Target, the PglD N-terminal domain-containing protein from Acinetobacter parvus: MHLQAIVAVGNNALRLQWQQTVLGLGIELTSVIHPHSMISPTAQIGLGVSVMAGCIISRKTVINDGVILNIGALLDHDVVIEQFAHLSVGVKVAGGQTIAAHSFLEVGTCILH

Starting antibody Fv, numbered sequentially along each chain: VH: QVQLVQSGAEVKKPGSSVKVSCKASGYTSTNSVIHWVRQAPGQGLEWIGWIYNYNGQTEYNEKFKGKATITADESTNTAYMELSSLRSEDTAVYYCARNDLGDGIAYWGQGTLVTVSS VL: DIQMTQSPSTLSASVGDRVTITCRSSQSVINFNRINLLEWYQQKPGKAPKLLIYKASNLQSGVPARFSGSGSGTEFTLTISSLQPDDFATYYCFQLYWLPFTFGQGTKVEVK

Predicted starting complex, target first:
Amino acid sequence: MHLQAIVAVGNNALRLQWQQTVLGLGIELTSVIHPHSMISPTAQIGLGVSVMAGCIISRKTVINDGVILNIGALLDHDVVIEQFAHLSVGVKVAGGQTIAAHSFLEVGTCILH
Amino acid sequence: QVQLVQSGAEVKKPGSSVKVSCKASGYTSTNSVIHWVRQAPGQGLEWIGWIYNYNGQTEYNEKFKGKATITADESTNTAYMELSSLRSEDTAVYYCARNDLGDGIAYWGQGTLVTVSS
Amino acid sequence: DIQMTQSPSTLSASVGDRVTITCRSSQSVINFNRINLLEWYQQKPGKAPKLLIYKASNLQSGVPARFSGSGSGTEFTLTISSLQPDDFATYYCFQLYWLPFTFGQGTKVEVK
């Protein structure tokens, strides 16, 4: 038997605090991926990540620890989402872009080239 | 290359405020972060907070919440940090520093000495 | 807050010496992809910090090859393979994984 946890709090500061607490207790973090998301086999998903319905994660994209990809987020190729960022509903990220750690991108934000 | 030029040294009385500017020149990426760091005389470096250039979001070290307010003016490529309710222990050199995401924090302003004395 | 503890606090050395400085974090700063969010800085009196190393081991452009970084997770080392006169300075480690981001207390490298 193994102890695994996911912190599903949308607020970045609270999620950070709880994930730090969970790790400090020696509990492993896991990630939850909605079955109606599409993830390239070459994408990498970190620990404590939530991927909501309708997300598309393209080739070589990296989703770091504690990230939330909310409903319908669309990530092109070679994107990097740094730790504890929250991409809200319908956020779209162009290929090769990096999103700052601990940031929050509002509903429908488009990150261009 | 990016150069960060900060506003000049300030001498302030306790209870007043100061606003330090940090102007970027040269090519700048919109996908970058501006950090503020302080160094009290004879002491080490402390991270104050940052502003994300893309959307103006800020994060603060809890120690400086209520003391520091970080803003930016994208039209002039200038970040600001205001320190309120100044006390003698706020005497320090204040640095701005910039990193393009994916890289280290490579660009530093020259520092602004803020002296608080009666 | 993540505590960053450097050792030693002060180091006396001669030109040509191999210098090692250690930095220990109270909690791991490595991400799932094995990237350590740890930087090393050099600072001389009256000057801004200068980035030497990022991601624990990546040498910043324009920094002499005698500088190197190593370590992972909670323990990191900055090494100067052959100390030069320009290298007498204070060195800081800095973690940027957990908020708030935190510096080590510094290591002063001075002339023996």
């Amino acid at each position: 038997m193994h102890l695994q946890a996911i912190v599903a709090v949308g607020n970045n500061a609270l999620r950070l605090q709880w994930q730090q607490t969970v790790l400090g207790l020696g509990i492993e973090l896991t990630s939850v991926i909605h079955p109606h998301s599409m993830i390239s086999p070459t994408a990498q998903i970190g620990l404590g990540v939530s991927v909501m319905a309708g997300c598309i994660i393209s080739r070589k994209t990296v989703i770091n620890d504690g990230v939330i990809l909310n409903i319908g987020a669309l990530l092109d190729h070679d994107v990097v989402i740094e730790q504890f960022a929250h991409l809200s509903v319908g956020v779209k990220v162009a290929g090769g872009q990096t999103i700052a750690a601990h940031s929050f991108l509002e509903v429908g934000t488009c990150i261009l080239h | 290359q990016v150069q960060l030029v900060q506003s000049g040294a300030e001498v302030k009385k306790p209870g007043s405020s100061v606003k330090v500017s940090c102007k970027a020149s040269g090519y700048t990426s919109t996908n970058s972060v501006i950090h503020w760091v302080r160094q009290a005389p004879g002491q080490g470096l402390e991270w104050i907070g940052w502003i994300y250039n893309y959307n103006g979001q800020t994060e603060y070290n809890e120690k400086f919440k209520g003391k520091a307010t970080i803003t930016a003016d994208e039209s002039t490529n200038t970040a600001y940090m205001e320190l309120s309710s100044l006390r003698s222990e706020d005497t320090a050199v204040y640095y701005c520093a910039r990193n393009d995401l994916g890289d280290g924090i490579a660009y530093w302003g020259q520092g602004t000495l803020v002296t608080v004395s009666s | 807050d993540i505590q960053m503890t450097q050792s030693p606090s002060t180091l006396s050395a001669s030109v040509g010496d191999r210098v090692t400085i250690t930095c220990r974090s109270s909690q791991s700063v490595i991400n799932f992809n094995r990237i350590n969010l740890l930087e090393w800085y050099q600072q001389k009196p009256g000057k801004a910090p200068k980035l030497l190393i990022y991601k624990a081991s990546n040498l910043q452009s324009g920094v002499p090859a005698r500088f190197s970084g190593s370590g992972s997770g909670t323990e990191f080392t900055l090494t100067i393979s052959s100390l030069q006169p320009d290298d007498f300075a204070t060195y800081y480690c800095f973690q940027l994984y957990w908020l708030p981001f935190t510096f080590g207390q510094g290591t002063k490298v001075e002339v023996k």

All structures and binding effects below were computed, not measured.

## Variant 1: heavy I34D

Heavy I34, in CDR-H1, had no stable contact with the target. Changing it to aspartate was predicted to strengthen binding, and this variant became the parent. D34 made no stable contact either, so the interface contacts do not explain the gain.

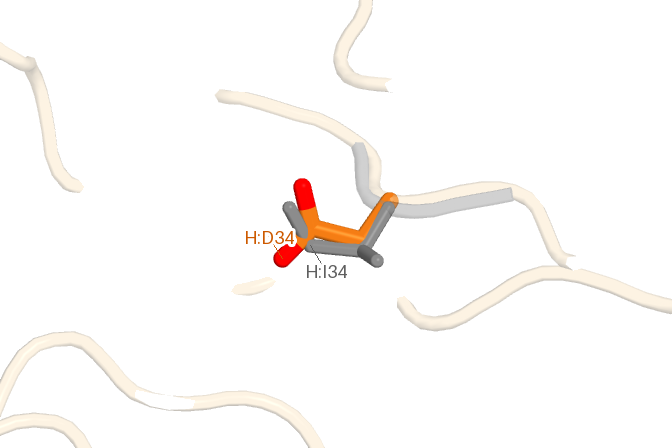
Heavy I34D, with the old side chain gray and the new one orange; target residues, blue in these close-ups, are too distant to appear. The close-ups each come from a single predicted structure, whose polar contacts are dashed; the text follows the consensus of the predictions, so the two can differ.

## Variant 2: heavy N55S

In CDR-H2, heavy N55 hydrogen-bonded to the backbone of target F104. Serine here was expected to hurt binding and was not kept. S55 only grazed target L105, and elsewhere light L99 lost contact with target L16. The shorter side chain probably could not reach the backbone.

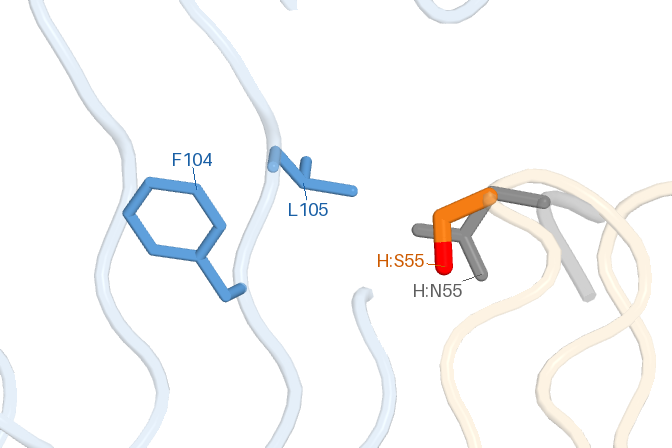
Heavy N55S beside target F104 and L105.

## Variant 3: heavy W50L + light Y97N

Heavy W50 (CDR-H2) rested against target H102. Light Y97 (CDR-L3) hydrogen-bonded to target D65, lay against Q83 and F84, and bonded through its backbone to Q83 and H102.

The double mutant was predicted to bind far worse and was dropped. It could not be placed reliably on the target. Removing two large aromatics plausibly cost too much contact surface, though their shares cannot be separated.

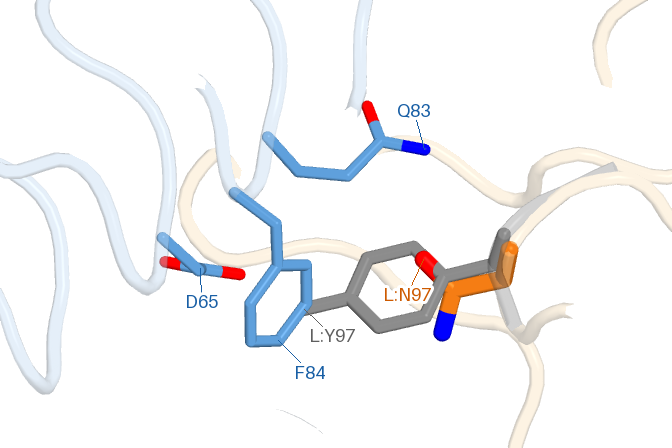
Light Y97N, overlaid on the parent's pose, with target D65, Q83 and F84.

## Variant 4: light L99I

Light L99, in CDR-L3, touched both target L16 and H102. With isoleucine, predicted binding was reduced, so leucine stayed. I99 kept H102 but lost L16. The two isomers are similarly hydrophobic, which suggests that leucine's shape, branching farther from the backbone, let it span both partners.

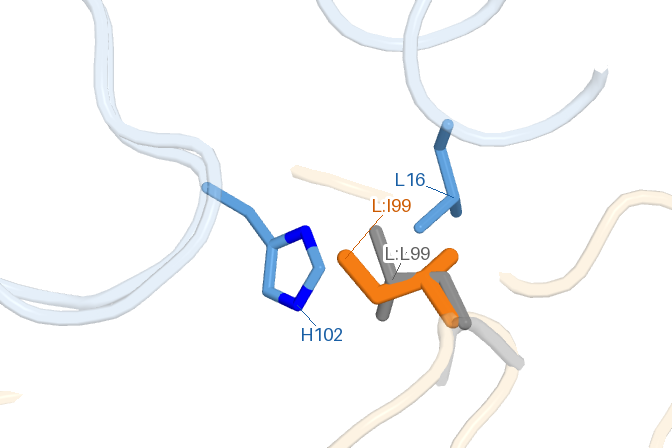
Light L99I with target L16 and H102.

## Variant 5: heavy G102I + light F101Y

Heavy G102 (CDR-H3) just brushed target E82, while light F101 (CDR-L3) sat against target H102. The pair was superior by the score, and both mutations were carried forward.

Heavy I102 had no persistent target contact, and light Y101 met H102 as phenylalanine had. No new contact explained the gain, and this variant alone could not assign it to either mutation.

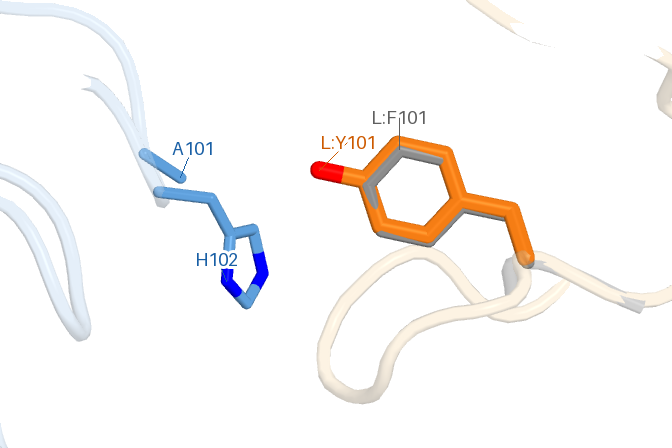
Light F101Y near target A101 and H102.

## Variant 6: light F32Y

Light F32, in CDR-L1, nestled among target Q44, I45, G46, V62, N64 and D65, with a backbone hydrogen bond to D65. Adding a hydroxyl was predicted to weaken binding sharply, and the parent stood.

Y32 kept the backbone bond but packed only against G46 and L47. Light N33 traded its bond to target Q44 for bonds to N64 and the I63 backbone, while light Y97 lost its backbone bond to Q83 and its contact with F84. The site likely had no room for the hydroxyl, displacing the ring and disturbing its neighbors.

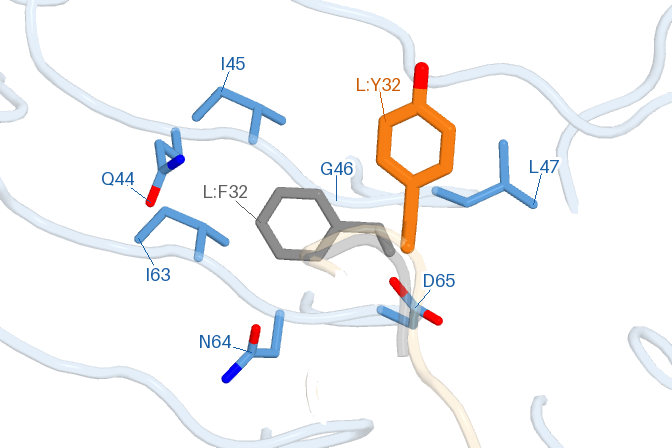
Light F32Y among target Q44 to L47 and I63 to D65.

## Variant 7: heavy L101H

Heavy L101, in CDR-H3, lay across target T98 and A100. The histidine variant was inferior by the score and was set aside. It touched the same two residues, so the contacts give no clear reason. A polar ring may suit those methyl-bearing side chains less well than leucine does.

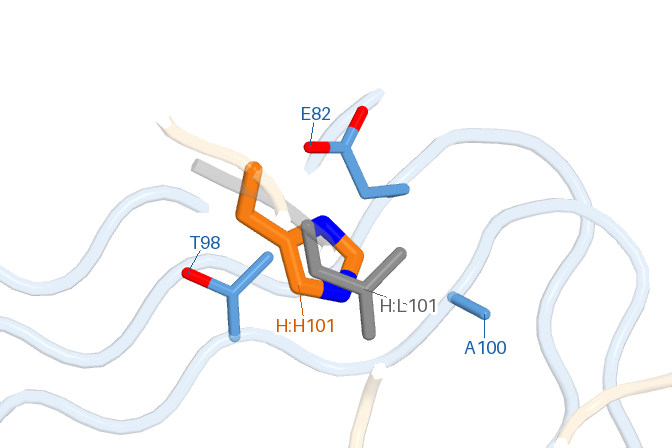
Heavy L101H with target E82, T98 and A100.

## Variant 8: light F32N + N33T

Light F32 occupied the site spanning target Q44 to G46, V62, N64 and D65, and adjacent light N33 hydrogen-bonded to Q44. Predicted binding fell steeply when both were replaced, so neither mutation was kept.

N32 retained the backbone bond to D65 but packed only against G46 and D65. T33 touched V62 and made no bond to Q44. Asparagine probably underfilled the ring's space, though the lost hydrogen bond may also have mattered.

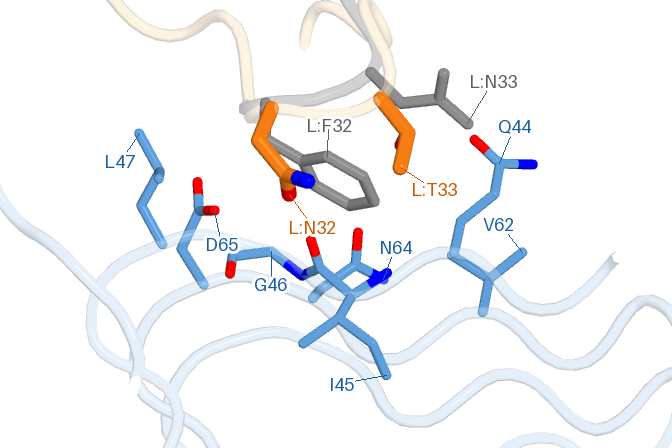
Light F32N + N33T against target Q44 to L47, V62, N64 and D65.

## Variant 9: light L99Q + Y101M

Both light residues contacted target H102, and L99 also reached target L16. Together these mutations were expected to hurt binding badly, and they were discarded. No reliable bound arrangement emerged. A polar amide beside L16, the loss of a ring beside H102, or both could be responsible.

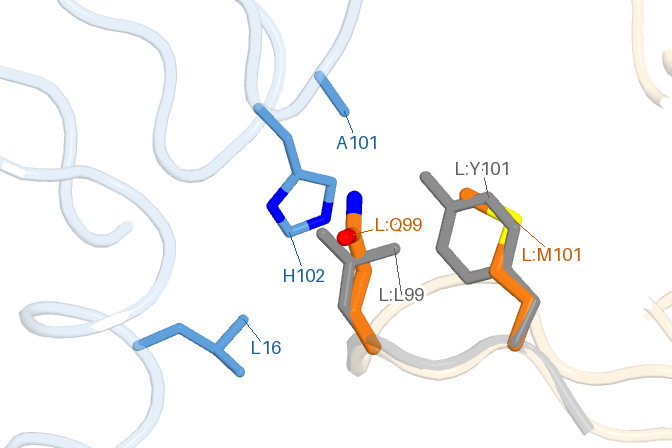
Light L99Q + Y101M with target L16, A101 and H102.

## Variant 10: light Y101F

This mutation reverted light Y101, which leaned on target H102, while retaining heavy I102. The revertant was predicted to bind worse, so tyrosine remained.

F101 still contacted H102, leaving the hydroxyl's benefit unexplained by the contacts. The comparison did indicate that tyrosine contributed in variant 5, without establishing whether heavy G102I helped too.

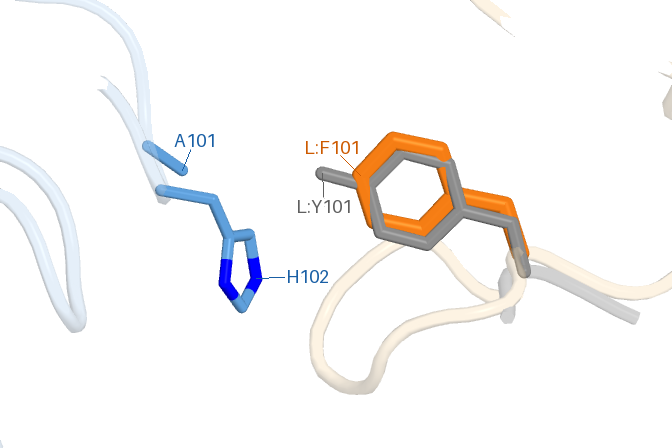
Light Y101F next to target A101 and H102.

## Variant 11: heavy L101H + light W98H

Heavy L101 covered target T98 and A100. Light W98, in CDR-L3, spread over target L16, Q20 and L23 on a helix, plus F84. The two histidines were predicted to weaken binding greatly and were not adopted.

Heavy H101 merely skimmed T98, and light H98 kept only Q20. Light Q27 also lost its bond to target Q20, and light Y97 its contact with F84. Since heavy L101H alone cost less, W98H likely added to the damage by leaving a hydrophobic patch uncovered.

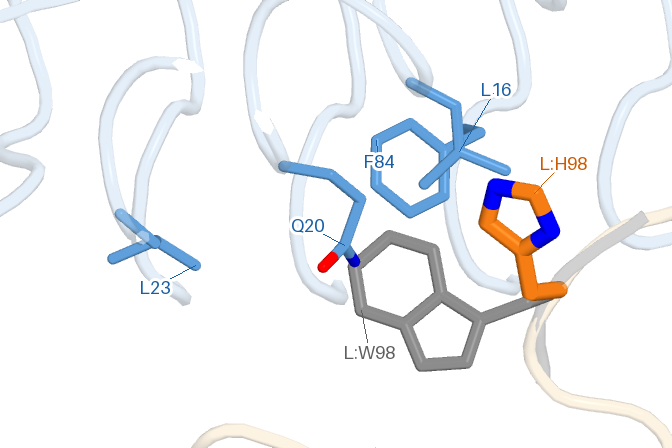
Light W98H facing target L16, Q20, L23 and F84.

## Variant 12: heavy Y54N + L101I

Heavy Y54 (CDR-H2) lay against target T109 and I111 and hydrogen-bonded to the C110 backbone, while heavy L101 touched target T98 and A100. This combination was far inferior by the score, leaving the parent in place.

N54 made only glancing contact with target L105 and I111, whereas I101 kept both partners. Heavy N31 and light N33 lost their bonds to target Q97 and Q44, respectively. Heavy Y52 gained a bond to the A100 backbone and heavy I102 a contact with T98, but these did not compensate. Losing the tyrosine looks the likelier cause, although neither mutation was tested alone.

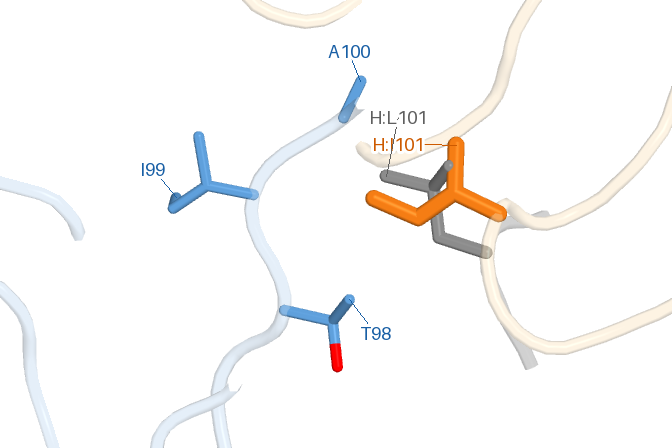
Heavy L101I beside target T98, I99 and A100.

## Variant 13: light L99K

Light L99 again started out bridging target L16 and H102. With lysine, predicted binding was greatly reduced, and the mutation was dropped. K99 only brushed target A13, L16 and H102. As with isoleucine, the snug fit to both partners was lost, and a charge beside hydrophobic L16 probably deepened the penalty.

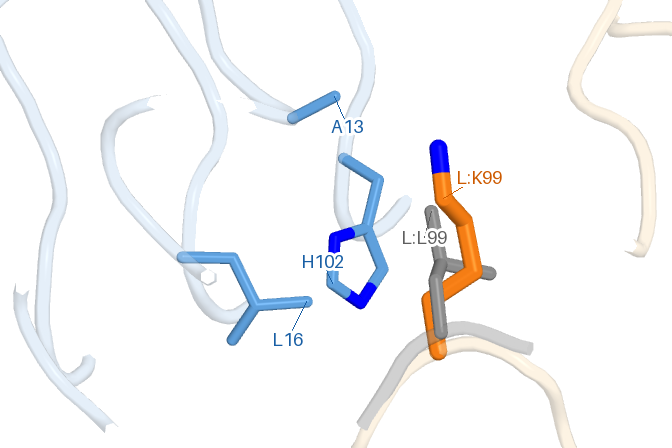
Light L99K near target A13, L16 and H102.

## Variant 14: light L37Y

Light L37, in CDR-L1, made only marginal contact with target Q83. Tyrosine was expected to help binding, and this variant became the new parent.

Y37 hydrogen-bonded to target N64 and E82 and packed against E82. Nearby, light N31 gained packing with N64, and light F32 with L47. The longer, hydroxyl-tipped side chain apparently reached polar partners that leucine could not use.

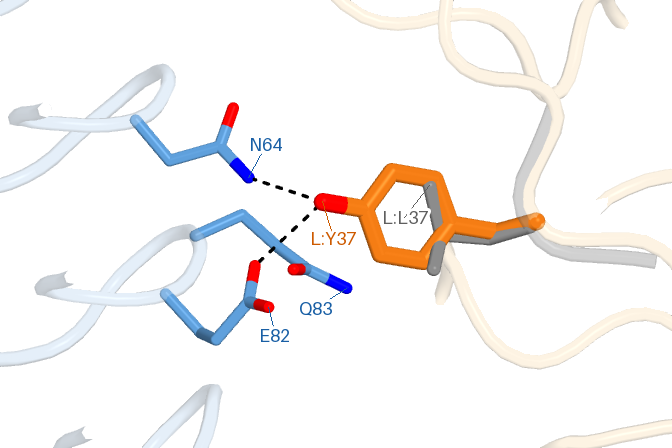
Light L37Y with target N64, E82 and Q83.

## Variant 15: light N58T

Light N58, in CDR-L2, had no lasting target contact. Predicted binding was essentially unchanged with threonine, so the parent was retained. T58 also stayed clear of the target, consistent with a mild swap outside the interface.

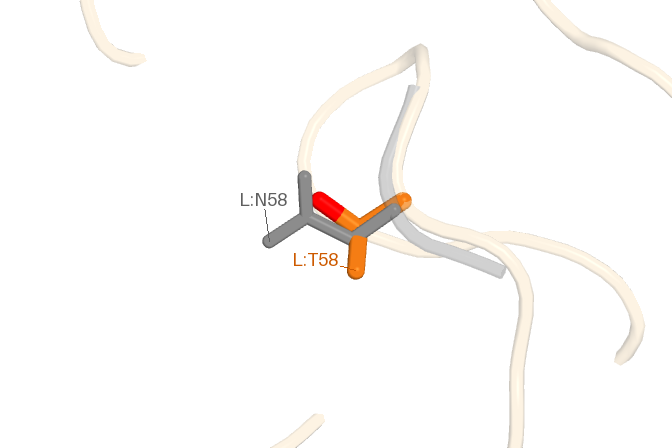
Light N58T, with no target residue near enough to draw.

## Variant 16: heavy Y52F + light N31T

Heavy Y52 (CDR-H2) hydrogen-bonded to the backbone of target A100 and lay against A100 and S103. Light N31 (CDR-L1) both bonded to and packed against target N64. The variant was predicted to bind much worse and was not kept.

F52 preserved the packing but lacked the hydroxyl for the bond, and T31 only grazed N64 and D65. Light N33 and Y37 also lost their bonds to Q44 and N64, respectively. Losing several hydrogen bonds probably explains the drop, but it cannot be pinned on one mutation.

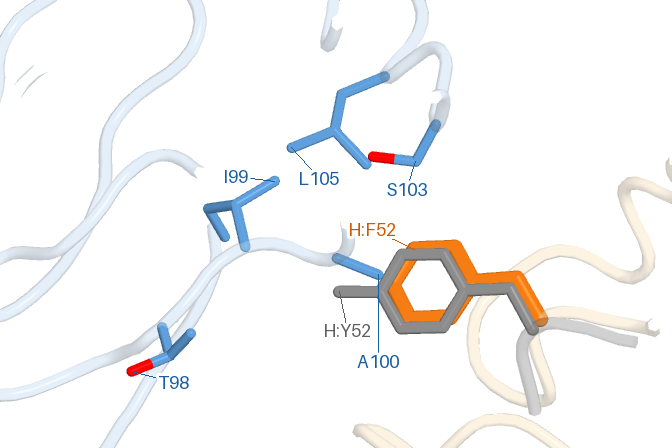
Heavy Y52F with target T98, I99, A100, S103 and L105.

## The resulting design

Variant 14 was the best overall, carrying heavy I34D + G102I and light L37Y + F101Y. It was predicted to bind far better than the start, with a confidently modelled interface.

Final sequence: VH: QVQLVQSGAEVKKPGSSVKVSCKASGYTSTNSVDHWVRQAPGQGLEWIGWIYNYNGQTEYNEKFKGKATITADESTNTAYMELSSLRSEDTAVYYCARNDLIDGIAYWGQGTLVTVSS VL: DIQMTQSPSTLSASVGDRVTITCRSSQSVINFNRINYLEWYQQKPGKAPKLLIYKASNLQSGVPARFSGSGSGTEFTLTISSLQPDDFATYYCFQLYWLPYTFGQGTKVEVK

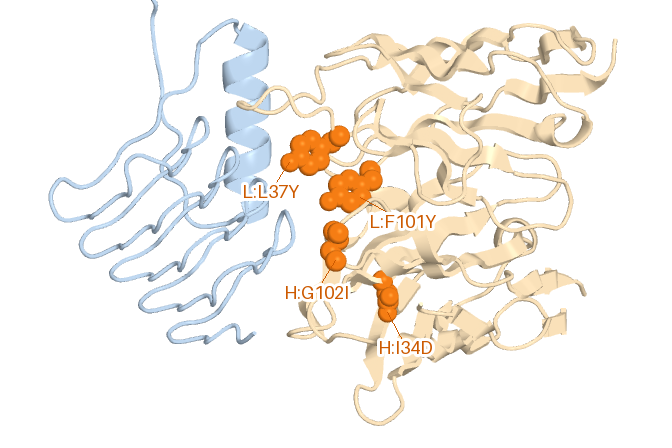
The final complex, with the target pale blue, the binder pale orange and the mutated side chains as orange spheres.

## What this target wants

On the light chain, the predictions favored phenylalanine at 32 for the site around target G46 and V62, tryptophan at 98 over L16, L23 and F84, and leucine at 99 between L16 and H102. They also favored tyrosine at 37 to bond with N64 and E82, and at 101 beside H102.

On the heavy chain, they favored asparagine at 55 for the target F104 backbone, leucine over histidine at 101, and aspartate at 34 for reasons the contacts did not reveal. Heavy W50, Y52 and Y54 and light N31, N33 and Y97 also carried the interface and look worth preserving, though they were changed only in pairs.

The predictions argued against shrinking interface aromatics, shortening hydrogen-bonding side chains, or putting polar or charged groups against hydrophobic patches. Even conservative swaps such as light F32Y and L99I were disfavored where the fit was already close.